Researcher: The target is the transcriptional regulator MraZ from Actinomycetota: MEDDRIGKREIMFTGEHERLLDEKGRLVLPSNFRRHLQDTAFLTKSLQAPCLMVYSSSEIEKAAARLTEQVQQKSVAADAQRRWAASITEVRTDTQGRIAVPPKLRNEISLQREAVIIGVINRAEIWAPEEWSRIEEASEGDPHESVWL

The starting design is a 70-residue minibinder: FFEFLKAEAYAAYKELIEHVEEADANPDGGFPFSPAEVEQRRVAARNYARARRRGKLSVSLMSYVVSLPQ

Predicted starting complex, target first:
């Protein structure tokens, strides 16, 4: 008997996961990420880093709520909310747990055959390996930032 | 010699990833590796990938990756 009361809180997006895209730009999500995402993921291009963000339905809803509050407080323009919402790409997992990353998004982060999926607690990120290596090098001088596995 | 071993290790590394992907695609089993063997391959692939990105591949790591059963 599974203990589902704790499973959702214990299934966070964590770790580093090497992947290979197939010829159709699909990659297999880690199985524990799929439980958190269920059948649907929301892809966005990060505005601050050369990666794709991967949100669950619940986490994209939380992000949308925070953005709505910022618009009400006038710290973000309403047109930014409209553009952000319009830019979200919904993808579904297939029967083998793969998501297809659209060609436009792959080009925007220089993604080819190899990818690294990074868990960032409430979301996942998809990186080209060369871009991820630059992040790793920046953090190697601080061992407290490493995840010990 | 060293460049040759790198090519063999990279090919083996891709096979390790494919086995990990197969396990993730089939969480209820139905493939030749036990959970312990999958975890061994996951750790090996991650260690190889990190070392390769950092320019720190060693002969011992590359040989280990090549030696894992497929």
């Amino acid at each position: 008997m599974e203990d589902d009361r704790i499973g959702k809180r214990e299934i966070m997006f964590t770790g580093e996961h090497e992947r290979l895209l197939d010829e159709k730009g699909r990659l297999v999500l880690p199985s524990n990420f799929r439980r958190h995402l269920q059948d649907t993921a929301f892809l966005t291009k990060s505005l601050q880093a050369p990666c794709l963000m991967v949100y669950s339905s619940s986490e994209i809803e939380k992000a949308a709520a925070r953005l709505t509050e910022q618009v009400q407080q006038k710290s973000v323009a309403a047109d930014a909310q409209r553009r952000w919402a319009a830019s979200i790409t919904e993808v579904r997992t297939d029967t083998q747990g793969r998501i297809a990353v659209p060609p436009k998004l792959r080009n925007e982060i220089s993604l080819q055959r190899e990818a690294v999926i990074i868990g960032v607690i409430n979301r996942a990120e998809i990186w080209a390996p060369e871009e991820w290596s630059r992040i790793e090098e920046a953090s190697e001088g601080d061992p407290h930032e490493s995840v010990w596995l | 010699f060293f460049e040759f071993l790198k090519a063999e290790a990279y090919a083996a590394y891709k096979e390790l990833i494919e086995h990990v992907e197969e396990a993730d695609a089939n969480p209820d089993g139905g493939f030749p590796f036990s959970p312990a063997e999958v975890e061994q391959r996951r750790v090996a692939a991650r260690n190889y990938a990190r070392a390769r990105r950092r320019g720190k591949l060693s002969v011992s790591l590359m040989s280990y990756v090549v030696s894992l059963p497929q």

Where does it sit?

Modeller: Every structure and outcome here is a computational prediction, not an assay result. The binder's first helix lies across target Glu18, Arg19 and Leu20 on a strand and reaches Val28, Pro30, Ser31 and Arg34. Its second helix presents arginines to an acidic surface formed by target Glu16, Glu114, Glu136 and Glu140.

Researcher: What does Ala25Met/Arg42Tyr do?

Modeller: It scores far below the starting design, which remains the running best. Originally, binder Ala25 in the first helix rests against target Gln96, while Arg42 in the second has no stable partner. The variant cannot be placed reliably on the target, so contacts do not explain the drop.

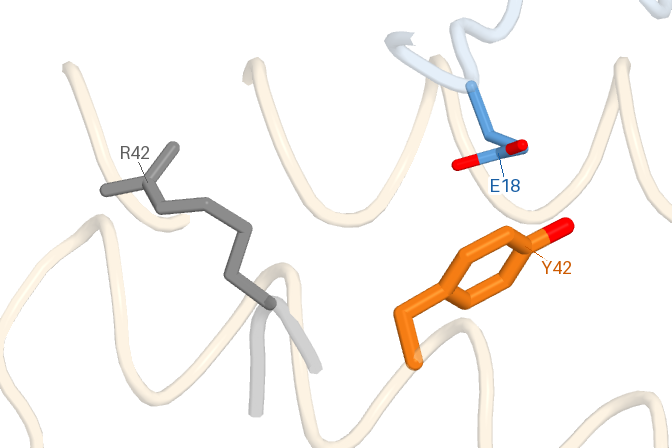
Arg42Tyr overlaid on the earlier pose near target Glu18, with the old side chain gray, the new one orange and target residues blue. Each close-up shows one of several predicted models, with close polar atoms joined by dashes; the text counts only contacts that most of the models share.

Researcher: And Phe1Gln/Glu21Gln/Arg42Tyr?

Modeller: This outperforms the start in silico and becomes the running best. Binder Tyr42 gains a hydrogen bond to the backbone of target Glu16, although binder Arg46 loses contact with target Glu18. Gln21, like the glutamate before it, lies against target Arg19 and Val28 and hydrogen-bonds to the Leu20 backbone. Position 1 stays off the interface. The new bond may help, but no edit is isolated.

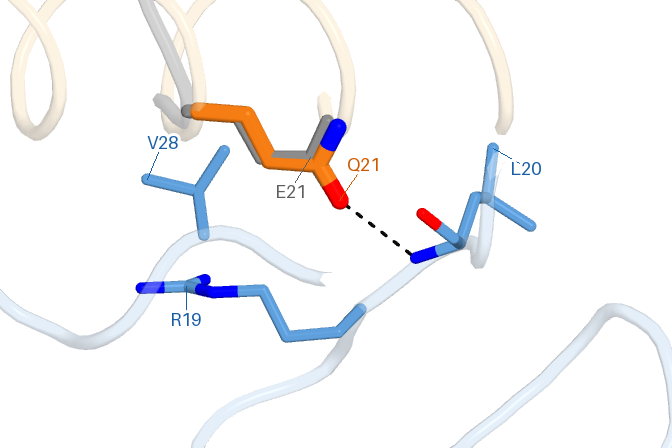
Glu21Gln beside target Arg19, Leu20 and Val28.

Researcher: How about Ala25Met/Val59Glu?

Modeller: It scores about level with the running best, so neither edit is kept. The longer methionine reaches target Val28 as well as Gln96, while position 59, in the binder's third helix, has no lasting contact either way. The extra packing brings no net gain in this pairing.

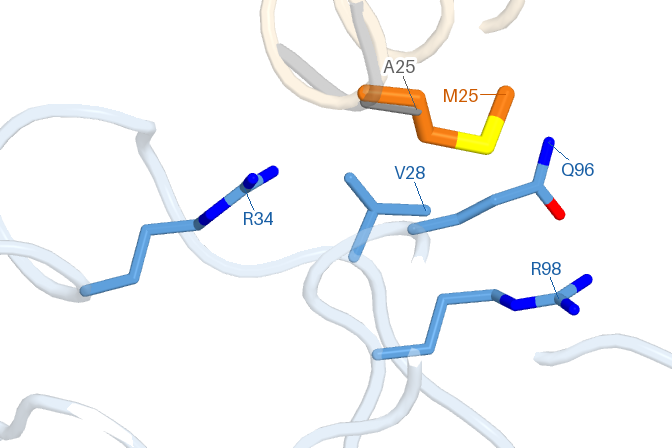
Ala25Met among target Val28, Arg34, Gln96 and Arg98.

Researcher: What happens with Gln21Trp/Arg53Ser?

Modeller: The pair is predicted to diminish binding sharply. Binder Arg53 forms salt bridges with target Glu16, Glu18 and Glu136 and leans on Pro129 and Ser133, whereas the variant has no dependable pose. Serine is probably too short to replace that reach, and it lacks the charge. Tryptophan may also crowd the space Gln21 occupies.

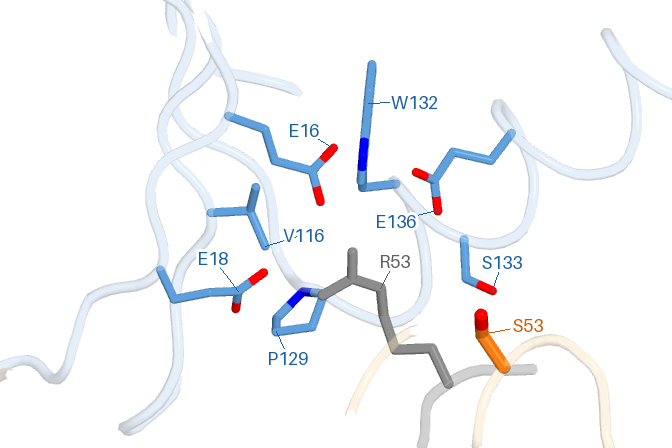
Arg53Ser overlaid on the earlier pose near target Glu16, Glu18, Pro129, Ser133 and Glu136.

Researcher: And Ile17Thr/Val20Leu?

Modeller: It underperforms heavily in silico. Binder Thr17 still meets target Glu18, Arg19 and Leu20, but binder position 20 loses its faint touch on Arg19, and binder Lys14 now lies near the like-charged target Arg113. That repulsion could contribute, as could the smaller, more polar threonine covering the strand less well.

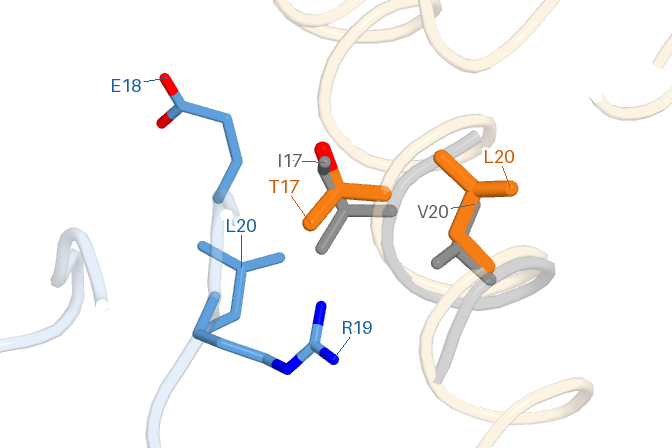
Ile17Thr/Val20Leu beside target Glu18, Arg19 and Leu20.

Researcher: How does Asp24Ser/Arg53Lys fare?

Modeller: It scores far below the running best, with no trustworthy placement. Binder Asp24 makes a salt bridge to target Arg19, sits against Pro30 and hydrogen-bonds to both the side chain and backbone of Ser31. Serine removes that charge. Lysine at 53 stays positive but lacks arginine's broad guanidinium group, which suits several acidic partners. Either loss might matter.

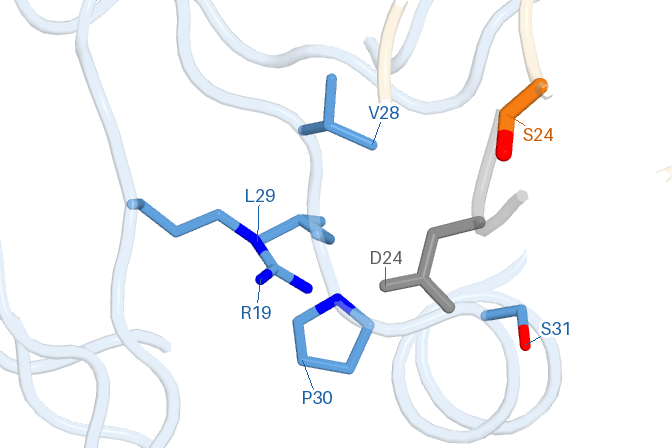
Asp24Ser overlaid on the earlier pose near target Arg19, Pro30 and Ser31.

Researcher: What about Ile17Arg/Asp24Ile/Arg50Gln?

Modeller: Predicted binding falls steeply, and no clear pose emerges. The edits put a charge where binder Ile17 covers the strand, replace Asp24's carboxylate with hydrocarbon, and remove the charge that pairs binder Arg50 with target Glu16. Their effects cannot be separated.

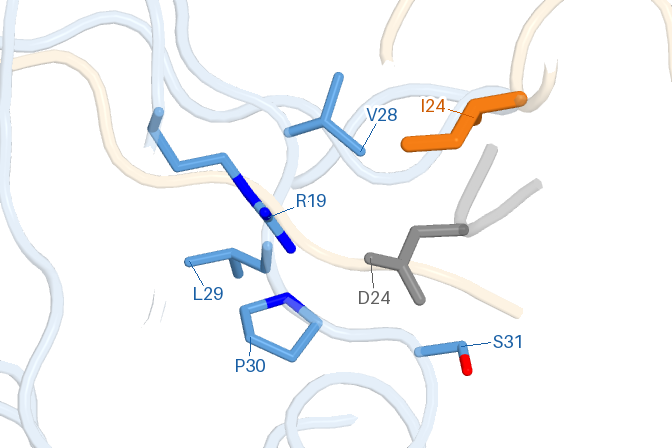
Asp24Ile overlaid on the earlier pose beside target Arg19, Pro30 and Ser31.

Researcher: And Ala25Met/Phe31Ile?

Modeller: This scores above the running best, and both edits carry forward. Binder Met25 again adds target Val28 to the Gln96 contact, a reasonable fit for a flexible, nonpolar side chain. Binder loop position 31 has no steady contact before or after. Since the same packing brings no gain alongside Val59Glu, contacts alone do not explain the improvement.

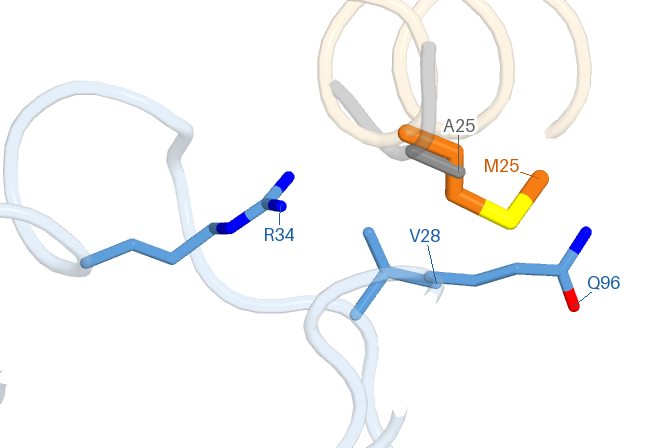
Ala25Met beside target Val28, Arg34 and Gln96.

Researcher: What does Arg54Lys/Val59Glu do?

Modeller: Predicted binding is essentially unchanged, and the running best stands. Arg54, in the binder's second helix, pairs with target Glu136 and Glu140, while lysine keeps only the Glu140 bridge. Binder Glu59 remains off the interface. This suggests that position 54 can spare its Glu136 bridge.

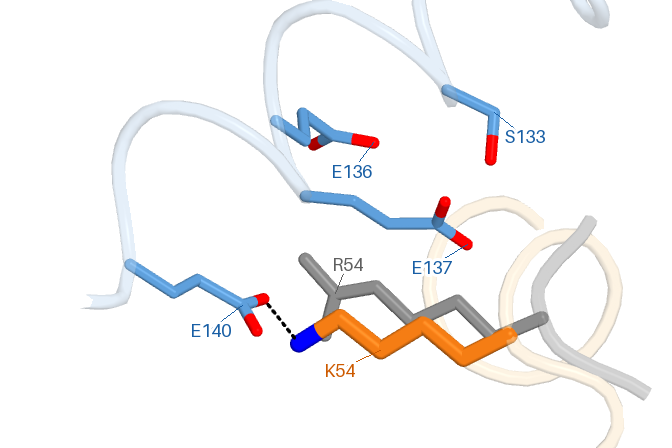
Arg54Lys near target Ser133, Glu136, Glu137 and Glu140.

Researcher: How about Tyr10Lys/Met25Glu?

Modeller: It underperforms by a wide margin in silico, and its position on the target is uncertain. Tyr10, in the binder's first helix, lies against target Glu114 and hydrogen-bonds to it. Lysine offers a complementary charge but no ring, while glutamate at 25 would bring charge near the nonpolar target Val28. Either could spoil the fit.

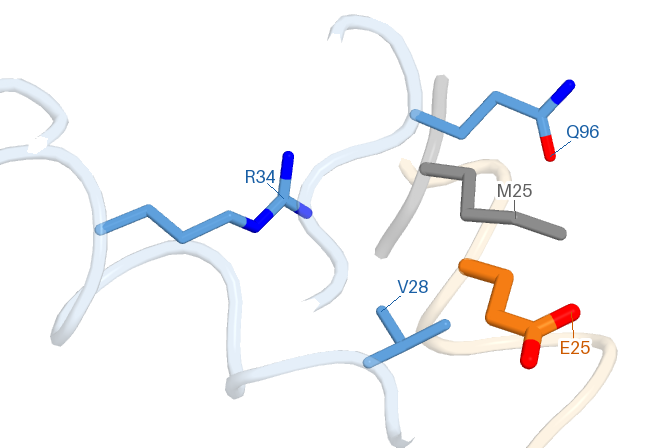
Met25Glu near target Val28, Arg34 and Gln96.

Researcher: And Glu18Val/Gln21Trp?

Modeller: That scores far below the running best and yields no reliable complex. Binder Glu18 only grazes target Leu20, whereas binder Gln21 hydrogen-bonds to that residue's backbone. Both variants containing Trp21 fare poorly, which suggests the ring is too bulky there, though each carries another edit.

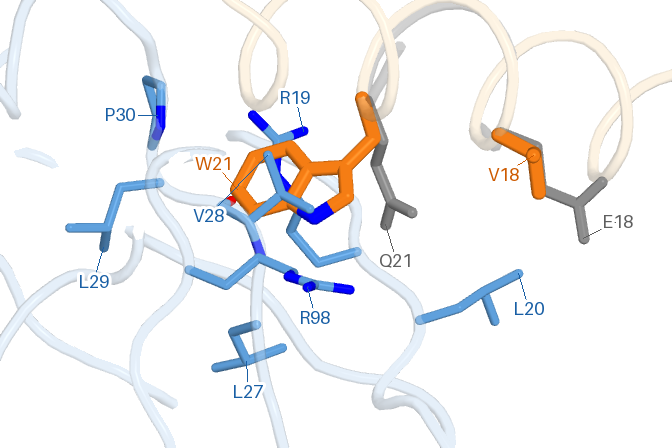
Glu18Val/Gln21Trp overlaid on the earlier pose near target Arg19, Leu20 and Val28.

Researcher: What happens with Arg54Lys/Pro69Val?

Modeller: The pair is predicted to boost binding and becomes the running best. Binder Lys54 now only brushes target Glu140, giving up arginine's bridges to Glu136 and Glu140, and position 69 has no stable target contact in either form. Replacing proline might steady the binder's third helix, but the contacts do not account for the gain.

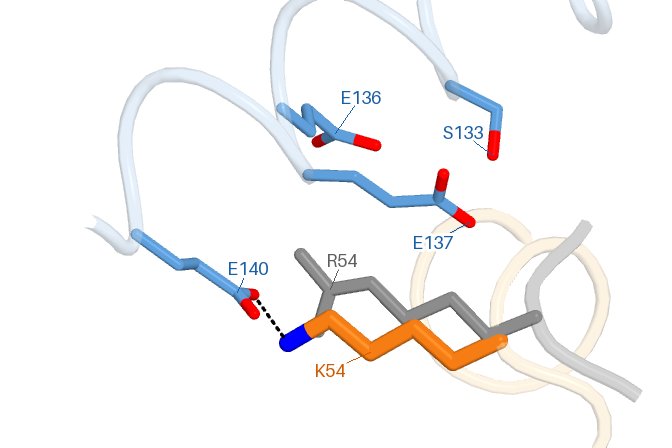
Arg54Lys beside target Ser133, Glu136, Glu137 and Glu140.

Researcher: How does Ile17Gln/Asp24Glu/Arg50His fare?

Modeller: It greatly underperforms in silico, without a convincing pose. Glutamate keeps binder Asp24's charge, but its extra length may misalign the bonds to target Arg19 and Ser31. Gln17 also makes a packing position polar, and the mostly neutral His50 is unlikely to preserve the salt bridge to target Glu16.

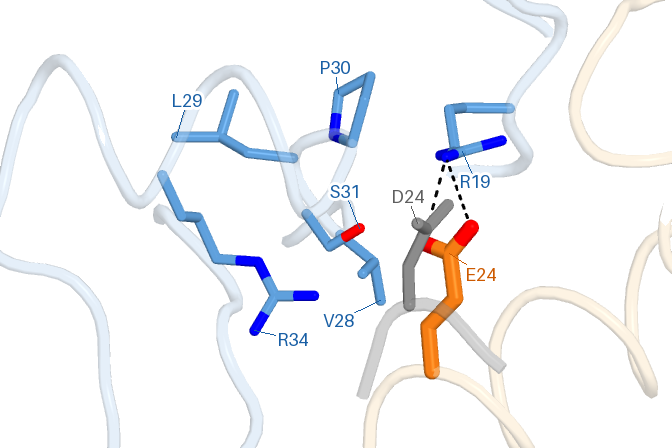
Asp24Glu among target Arg19, Pro30, Ser31 and Arg34.

Researcher: And Gln21Arg/Tyr42Ser?

Modeller: These edits are predicted to diminish binding substantially. Binder Arg21 still touches target Val28 but loses the Arg19 contact and the Leu20 backbone bond. Ser42 loses tyrosine's bond to the target Glu16 backbone and its packing against His17. A new bridge from binder Arg50 to target Glu136 apparently cannot compensate.

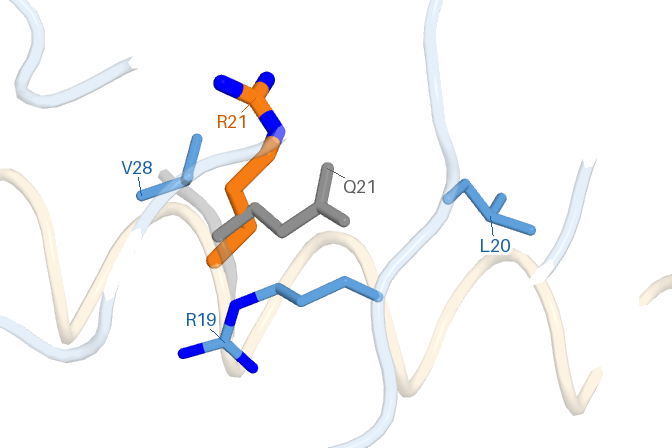
Gln21Arg beside target Arg19, Leu20 and Val28.

Researcher: What about Tyr10Val/Gln21Met/Asp24Glu?

Modeller: It scores far below the running best, with its placement unresolved. Valine cannot supply binder Tyr10's hydrogen bond to target Glu114, methionine lacks Gln21's amide for the target Leu20 backbone, and Glu24 shifts the carboxylate. Several polar contacts are probably disturbed together.

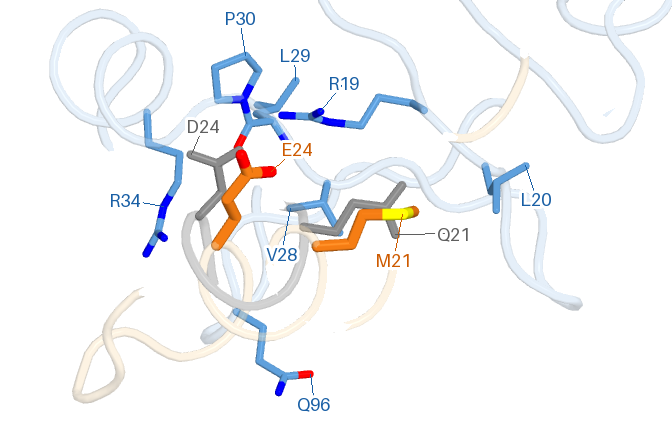
Gln21Met/Asp24Glu overlaid on the earlier pose near target Arg19, Leu20, Val28 and Pro30.

Researcher: And Tyr10Phe/Asp24Ser/Arg46His?

Modeller: This underperforms severely in silico. Binder Phe10 still rests on target Glu114 but loses the hydrogen bond. Ser24 keeps only its backbone bond to target Arg34, losing Arg19, Pro30 and Ser31. His46 retains arginine's packing against target Glu16. Binder Arg50 loses its own packing there while gaining a bridge to target Glu136, and Tyr42 loses contact with target His17. The missing polar bonds are a plausible cause, though no edit is isolated.

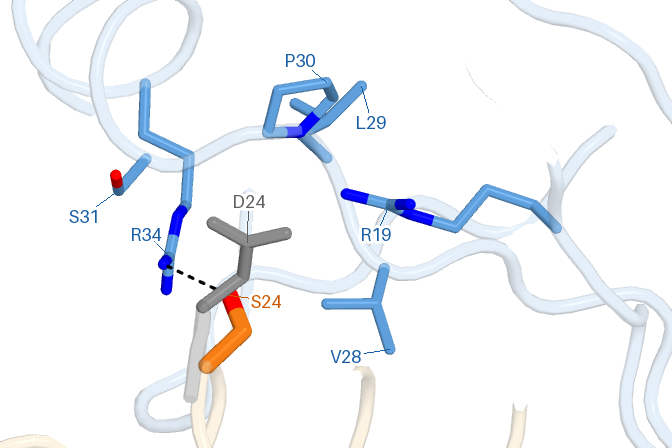
Asp24Ser among target Arg19, Pro30, Ser31 and Arg34.

Researcher: Which design is best overall?

Modeller: The one carrying Phe1Gln/Glu21Gln/Ala25Met/Phe31Ile/Arg42Tyr/Arg54Lys/Pro69Val. It scores far above the start and has a confidently predicted interface. Its sequence is: QFEFLKAEAYAAYKELIEHVQEADMNPDGGIPFSPAEVEQRYVAARNYARARRKGKLSVSLMSYVVSLVQ

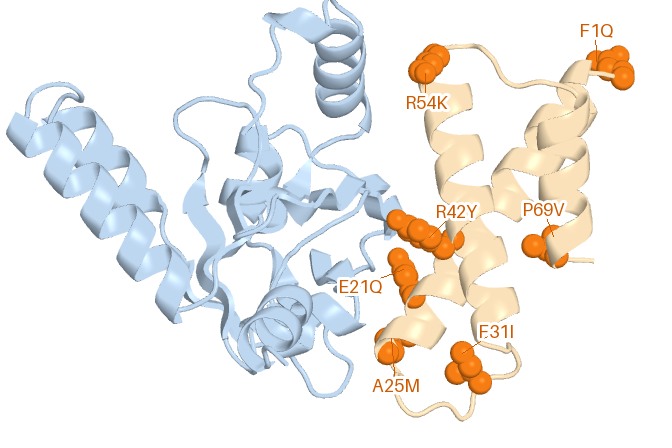
The final complex, with the target pale blue, the binder pale orange and side chains that differ from the start as orange spheres.

Researcher: What does this target want from a binder?

Modeller: On the binder's first helix, the predictions favor a short acid, Asp24, for target Arg19 and Ser31, and a slim hydrogen-bonding side chain, Gln21, for the target Leu20 backbone. Nonpolar Ile17 covers the strand, Met25 reaches target Val28, and Tyr10 offers a hydroxyl to target Glu114.

On the second helix, they favor Tyr42 against target Glu16 and His17, with arginines at 50, 52 and 53 facing the target's glutamates. Binder position 54 tolerates lysine.

They disfavor variants that replace Asp24 or Arg53, remove either of those tyrosines, make position 17 polar, or put tryptophan, arginine or methionine at 21. Because the edits come in groups, these preferences are inferences, and context matters: Met25 and Tyr42 score poorly as a pair on the starting design, yet both belong to the best one.